Side-chain swaps in a minibinder for a LysR family transcriptional regulator

Target, a LysR family transcriptional regulator (possibly one domain of it): MNIDTGVLRSLVFIKERGTFLSAATELNRTQSALSQQMALFEEQLGKSLFIRKGRNKVLNDEGMRIYKIAKLIIELTDEIKTSSAEK

Starting binder: HEELSEEERRLLERILEFRKRIREQFLRQLEEAIQWLFQRAVAASPEENEDAIDIFEDKVRKFRRRFQAAEEELRALAEAARRAAEKAQQQ

Here is the predicted structure of the unmutated complex.
């Protein structure tokens, strides 16, 4: 199983922006593409990460656990990459 | 740095190249750790996942400290090399 940091970043944005639409806009992607990415990620994990809340999807308990991991990973990745950009 | 000697320029370039290689090595190690964690998260029960997450957070903190220390050391070395080269040019 290969987990791309791009997938983790998408998950982080969905949580922090609150909706798939807002996250997709920030990521310069369509909402449909972001939804497909998350569906593939759930399939790879064998776990559901979202639950419907009205017209929106929000993270369930498992999704929140994965989000905390993903946020830690993305912050460290960005720190390493930003350090090289300061050259 | 039109005033740096060729030898001093070569030294600075080697330090910056070495810094880039160190950074790439850290990113590769991090990617491997990510794969390791997610393989365990998929295979384990929720209780086992909790322990694995705690262990992973500790490893990330230690990894971040090691990376920051290495970057600080290389940054200081590159700065020292640049400063020495500038003084040699002005002499």
């Amino acid at each position: 199983m290969n987990i791309d940091t791009g997938v983790l970043r998408s998950l982080v944005f969905i949580k922090e922006r609150g909706t798939f639409l807002s996250a997709a806009t920030e990521l310069n992607r369509t909402q449909s593409a972001l939804s497909q990415q998350m569906a593939l990620f759930e399939e790879q994990l064998g776990k559901s990460l979202f639950i419907r809340k009205g017209r929106n999807k929000v993270l369930n308990d498992e999704g929140m656990r994965i989000y905390k991991i993903a946020k830690l990973i993305i912050e460290l990745t960005d720190e390493i990459k930003t350090s090289s950009a300061e050259k | 740095h039109e005033e740096l000697s060729e030898e001093e320029r070569r030294l600075l370039e080697r330090i910056l190249e070495f810094r880039k290689r160190i950074r790439e090595q850290f990113l590769r190690q991090l990617e491997e750790a990510i794969q390791w964690l997610f393989q365990r998260a998929v295979a384990a029960s929720p209780e086992e996942n909790e322990d694995a997450i705690d262990i992973f957070e500790d490893k990330v903190r230690k990894f971040r400290r090691r990376f920051q220390a290495a970057e600080e050391e290389l940054r200081a070395l590159a700065e020292a090399a640049r400063r020495a080269a500038e003084k040699a040019q002005q002499q």

All structures and changes in binding were predicted by computation, and none was confirmed by measurement.

Trial 1. With R23I, predicted binding held steady. The swap replaced a long, positive side chain in the binder's first helix with a branched hydrophobic one. Neither version could be placed reliably on the target, so there were no trustworthy contacts to compare. The starting design remained the parent, the best design so far and the base for the next swap.

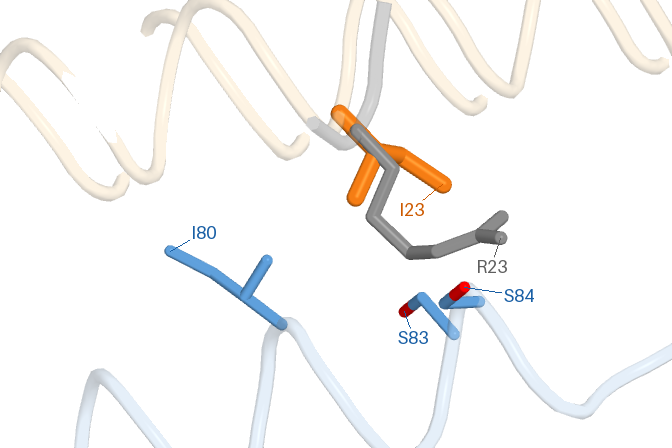
R23I near target I80, S83 and S84, with the old side chain gray, the new one orange and target residues blue, as in all close-ups. Each close-up shows one of several predicted models, with close polar atoms joined by dashes; the discussion ignores those that don't recur across predictions.

Trial 2. The predicted binding call for R19H was no change. Histidine put a shorter, mostly neutral ring in place of arginine in the first helix, but the binder's position on the target was still uncertain. The swap was not kept.

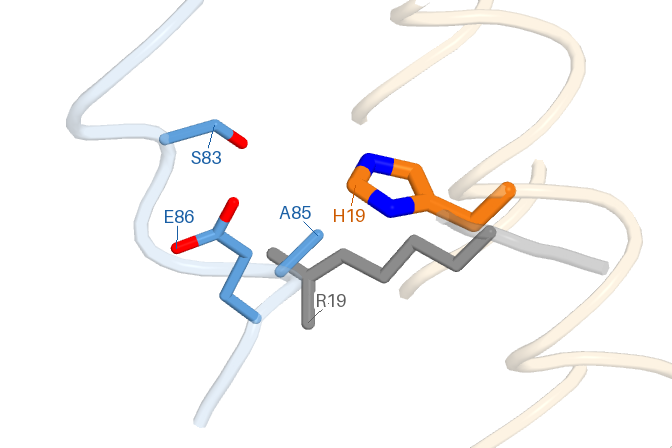
R19H with target S83, A85 and E86.

Trial 3. The R23S/F38N/F56L form was predicted to grip the target less tightly. It shortened an arginine and removed an aromatic ring from each helix. Losing hydrophobic surface may have hurt, but no dependable model of the complex was available to show it. The parent stayed.

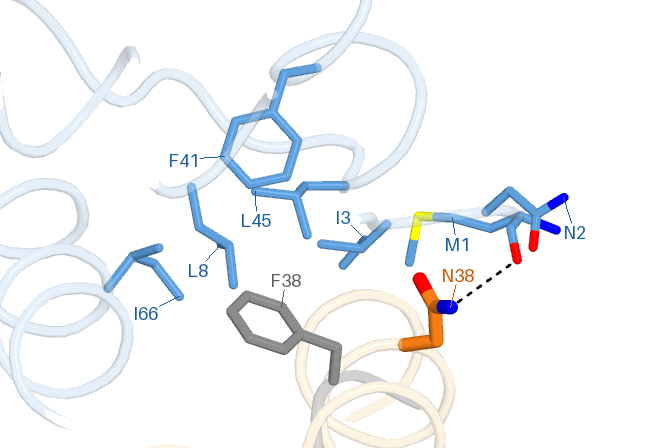
F38N with target M1, N2, I3, L8, F41, L45 and I66.

Trial 4. With L27Y/I34F/F63V, predicted binding weakened. Two aliphatic side chains in the first helix became bulky rings, while a ring in the second shrank to valine. The binding arrangement remained unresolved, so contacts could not explain the loss. All three swaps were dropped.

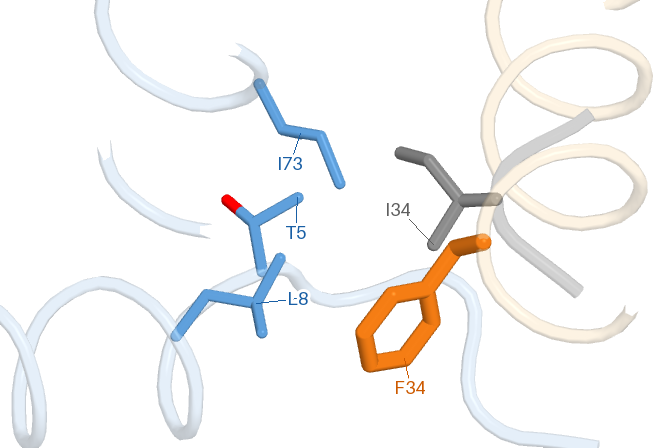
I34F with target T5, L8 and I73.

Trial 5. The computed binding call for E57Q was no change. The swap removed a negative charge from the second helix while preserving the side chain's size. The binder still had no well-defined place on the target, and the starting design remained the parent.

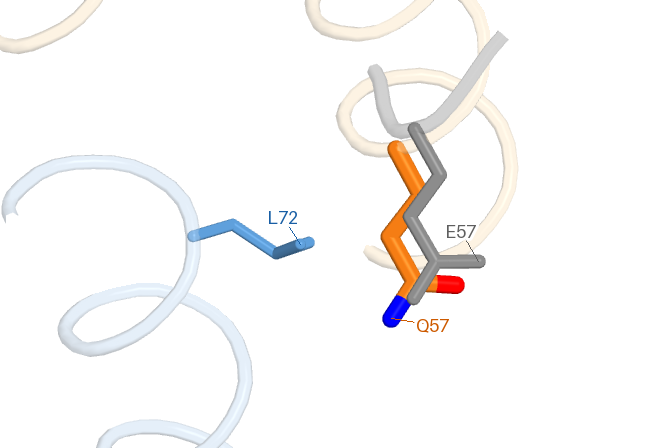
E57Q with target L72.

Trial 6. The Q68R form was predicted to grip the target more tightly. Where the parent had given no reliable complex, this design settled into a defined position, with R68 on its second helix forming a salt bridge to target E79. Glutamine could offer that carboxylate a hydrogen bond but no opposite charge, so the new pairing plausibly helped fix the binder's orientation. Q68R was carried forward.

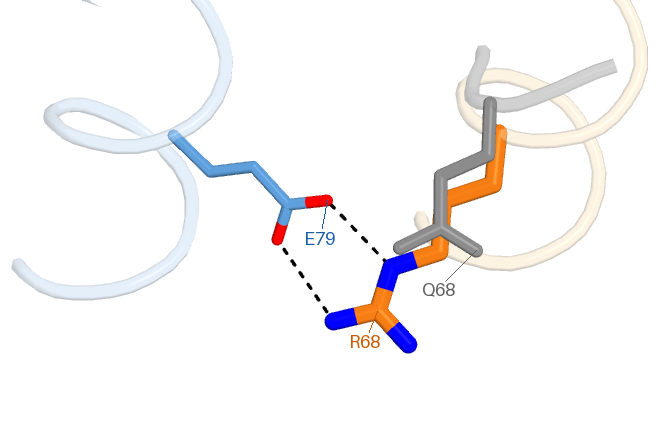
Q68R with target E79.

Trial 7. With L16Y/F38S/V42M, predicted binding weakened sharply. In the parent, binder F38 had nestled among target I3, L8, F41, L45 and I66, binder V42 had rested against target M1 and L45, and binder L16 had made no lasting contact. After the swaps, the complex could no longer be modelled with confidence. A small, polar serine in place of F38 seemed the likeliest cause, since it could not cover that hydrophobic patch, but it was not tested alone. The set was dropped.

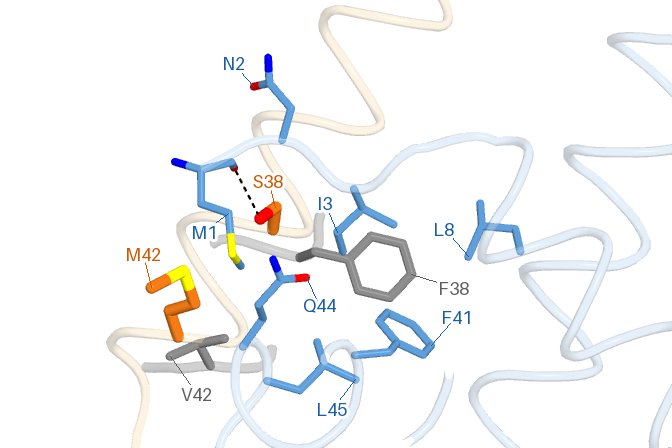
F38S/V42M with target M1, N2, I3, L8, F41, Q44 and L45.

Trial 8. The predicted binding call for R19H/A41I/F67W was a large gain. Binder R19 had only grazed the target's C-terminal tail, whereas H19 lay against S83, S84 and A85 there and hydrogen-bonded to S83. Binder A41 had scarcely reached target K47, whereas I41 contacted K47 and I66 and made a backbone hydrogen bond to K47. Binder W67 kept the phenylalanine's contacts with target E79 and I80 and extended to S83. Binder L16 also met target A85 and E86, and binder R23 met target K81.

A closer fit at all three sites probably contributed, though the credit could not be divided. R19H had made no difference in trial 2, but that parent had lacked a defined binding position. All three swaps were carried forward.

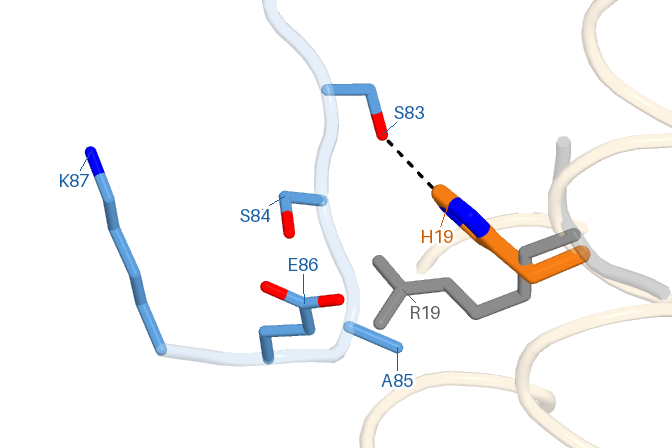
R19H with target S83, S84, A85, E86 and K87.

Trial 9. The R23K form was predicted to grip the target just as tightly. Like arginine, the binder's lysine lay along target I80 and K81 and hydrogen-bonded to the backbone of S83. It added a bond to the backbone of target K81, while binder E57 lost contact with target I69. Either long, positive side chain apparently served here, and the parent was unchanged.

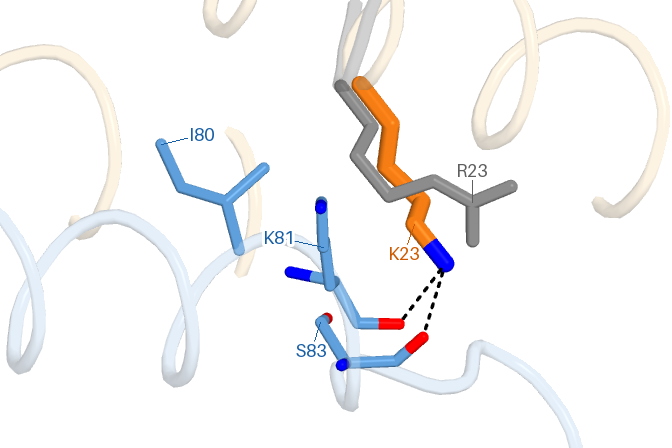
R23K with target I80, K81 and S83.

Trial 10. With H19I/R23V/R75Q, predicted binding weakened greatly. Binder I19 kept none of the histidine's contacts with the target's tail. Binder V23 touched target S84 but gave up I80, K81 and the backbone bond to S83. Binder Q75 lost the arginine's faint contact with target S83 and S84. Binder L16 also left target A85 and E86, and binder A44 lost its backbone bond to target K47. Isoleucine and valine side chains cannot form hydrogen bonds, which suggested that the tail had lost its polar anchors. The swaps were dropped.

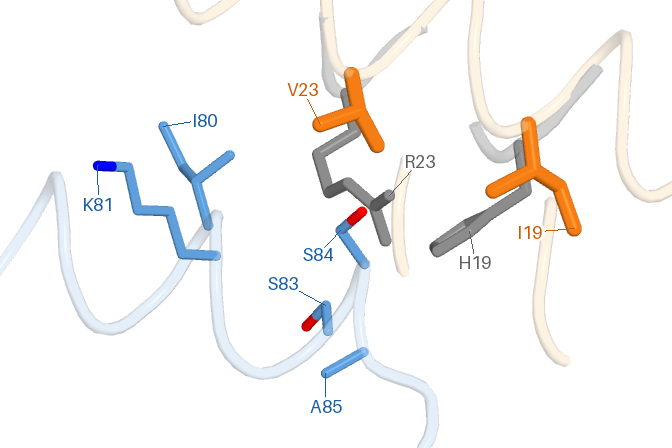
H19I/R23V with target I80, K81, S83, S84 and A85.

Trial 11. The computed binding call for L16Y/N49D/V60L was a gain. Binder V60 had only brushed target L76, while the longer L60 reached L72, I73 and L76 on the same target helix. Binder D49 traded the asparagine's hydrogen bond to target E62 for a salt bridge to target K47, at the price of sitting near E62's like charge. Binder Y16 touched target A85 and E86, as leucine had.

Fuller hydrophobic contact and the new charge pair were both plausible causes. The tolerance of Y16 here also pointed toward F38S or V42M as the trouble in trial 7. This set became part of the parent.

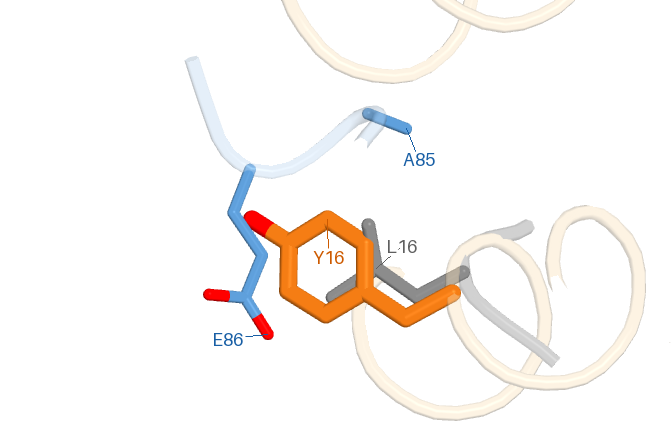
L16Y with target A85 and E86.

Trial 12. The K20R/R23K/R82E form was predicted to grip the target about as tightly. Binder position 20 made no persistent contact with either side chain, and binder K23 again engaged target I80, K81 and S83. Binder E82 lost the arginine's hydrogen bonds to the backbone of target A85 and E86 and only skimmed target K87. Those bonds were either dispensable or offset by the other swaps. The parent stayed.

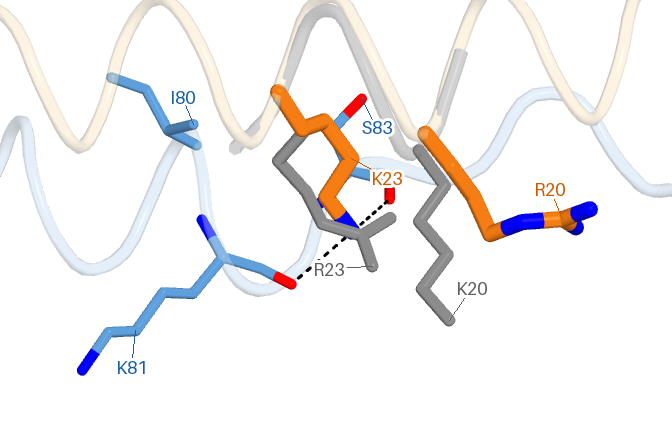
K20R/R23K with target I80, K81 and S83.

Trial 13. With F38Y/D49N/F56Y, predicted binding weakened sharply. Binder Y38 kept target I3 and L45 but shifted toward M1 and Q44, leaving L8, F41 and I66. Binder Y56 kept target I69 but lost I73. Binder N49 regained the hydrogen bond to target E62 and gave up the salt bridge to K47, and binder I41 lost its backbone bond to K47 as well. Burying a hydroxyl without a partner is costly, so the tyrosines may have been poorly suited to these hydrophobic sites, although the change at 49 could have shared the blame. None was kept.

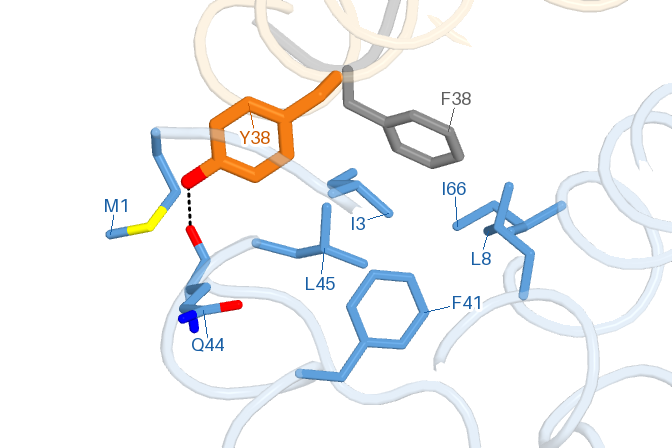
F38Y with target M1, I3, L8, F41, Q44, L45 and I66.

Trial 14. The predicted binding call for L27W was a loss. The tryptophan, on the first helix, touched the same target residues as leucine: T77, I80 and K81. Further along, however, binder Y16, H19 and R23 lost their close contacts with target A85, S83 and K81, respectively. The larger ring may have nudged the target's tail away. New salt bridges from binder R64 to target E75 and E79, and a contact between binder L60 and target I69, evidently did not compensate. L27 was retained.

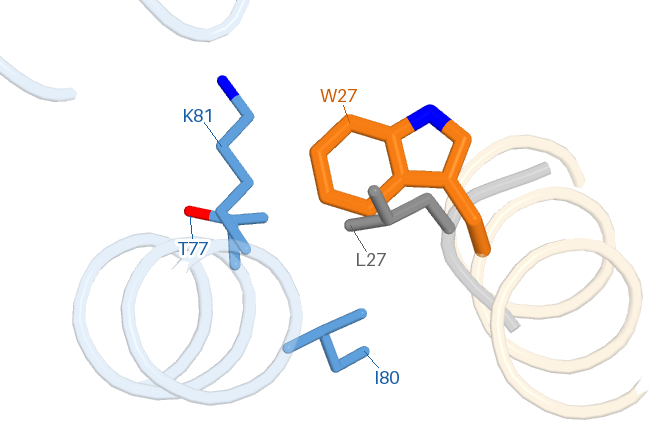
L27W with target T77, I80 and K81.

Trial 15. The Y16K/E50R/E71Y form was predicted to grip the target about as tightly. Binder K16 gained a salt bridge to target E86 but lost A85. Binder E50 had rested against target R65, and R50 brought a like charge beside it. Binder Y71 removed the glutamate's charge from near target E79, exchanging a hydrogen bond to target S83 for contact with S83 and S84 and a bond to the S84 backbone. Binder R82 also lost its bonds to the tail. Gains and losses may have cancelled, and the parent stayed.

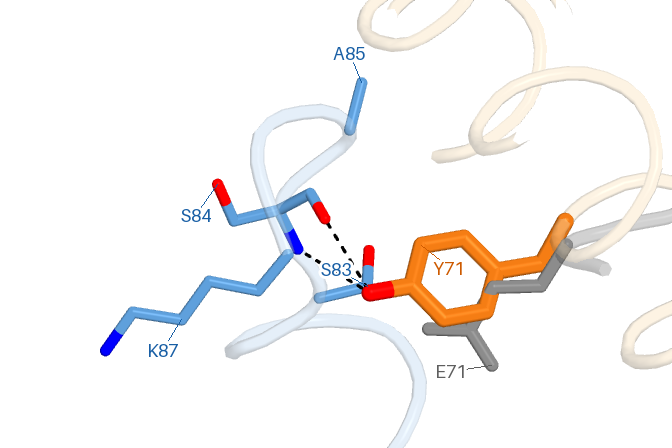
E71Y with target S83, S84, A85 and K87.

Trial 16. With R23K/A33G/E71D, predicted binding improved. The shorter binder D71 kept the hydrogen bond to target S83 without crowding the like charge of target E79, and binder W67 now hydrogen-bonded to E79. Binder K23 bonded to the backbone of target K81 and S83, while binder position 33 stayed out of contact. Binder R75 and R82 gained contacts with the tail, although binder H19 lost its bond to target S83 and binder L30 left target L76.

Since R23K alone had been neutral in trial 9, reduced repulsion at 71 was an attractive explanation. It remained unproven: the set containing E71Y had also removed that repulsion without a net gain, and A33G was never isolated. All three swaps were carried forward.

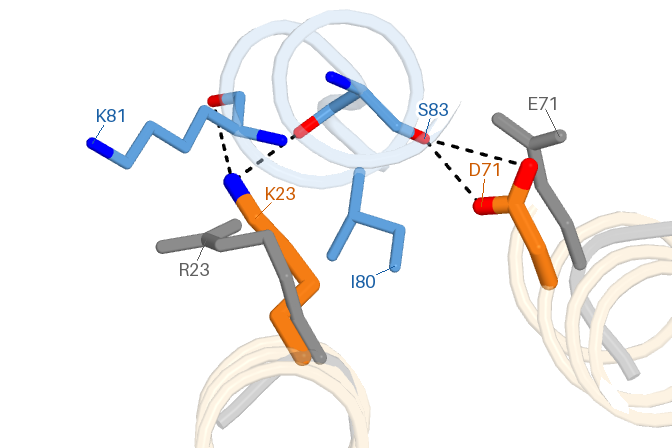
R23K/E71D with target I80, K81 and S83.

Trial 17. The computed binding call for F18E/V42A/D49L was no change. Binder position 18 stayed clear of the target, and binder A42 kept target L45 but lost M1. Binder L49 lay against target K47 and E62, shedding both the aspartate's salt bridges to K47 and R65 and its repulsion from E62. Binder D54 picked up a salt bridge to target R65, which may have helped balance the exchange. The swaps were not kept.

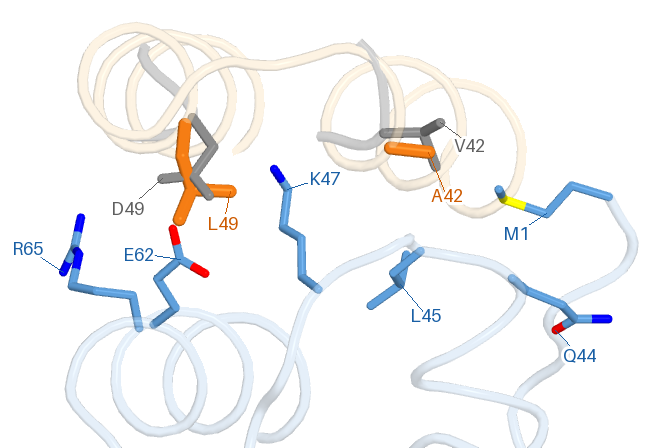
V42A/D49L with target M1, Q44, L45, K47, E62 and R65.

The best design overall came from trial 16 and carried L16Y/R19H/R23K/A33G/A41I/N49D/V60L/F67W/Q68R/E71D. Its interface was modelled with confidence, and its predicted binding was far better than that of the starting design.

Final binder: HEELSEEERRLLERIYEFHKRIKEQFLRQLEEGIQWLFQRIVAASPEEDEDAIDIFEDKLRKFRRRWRAADEELRALAEAARRAAEKAQQQ

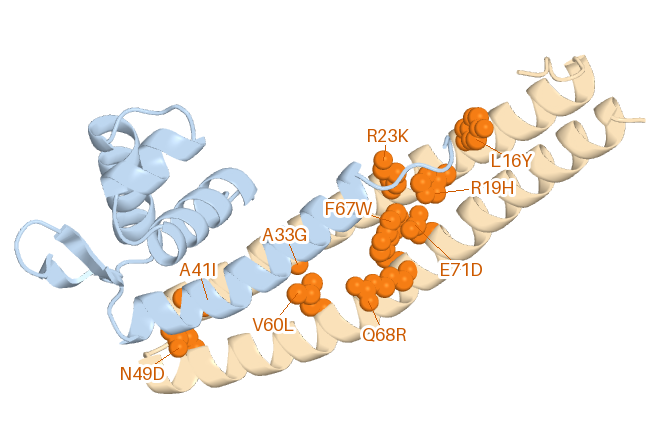
The whole final complex, with the target pale blue, the binder pale orange and side chains that differ from the start shown as orange spheres.

The predictions favored a closely fitted hydrophobic core. Binder F38 covered target I3, L8, F41, L45 and I66, flanked by binder I34 and I41. Binder L27, F56, L60, F63 and W67 followed the target's helical face from I69 to K81. Leucine was preferred to tryptophan at 27, and every set that replaced F38 or F56 fared worse, although neither was changed alone.

Around that core, the predictions favored arginine at binder position 68 opposite target E79, the only swap to bring a predicted gain by itself. The target's tail appeared to suit polar partners: histidine at binder 19, lysine or arginine at 23 to reach its backbone, and a short hydrogen-bonding side chain such as aspartate at 71. Binder positions 16 and 49 seemed more permissive. The predictions argued against small polar residues or added hydroxyls in the core, extra bulk at 27, and branched hydrophobic side chains in place of the residues at 19 and 23 that held the target's tail.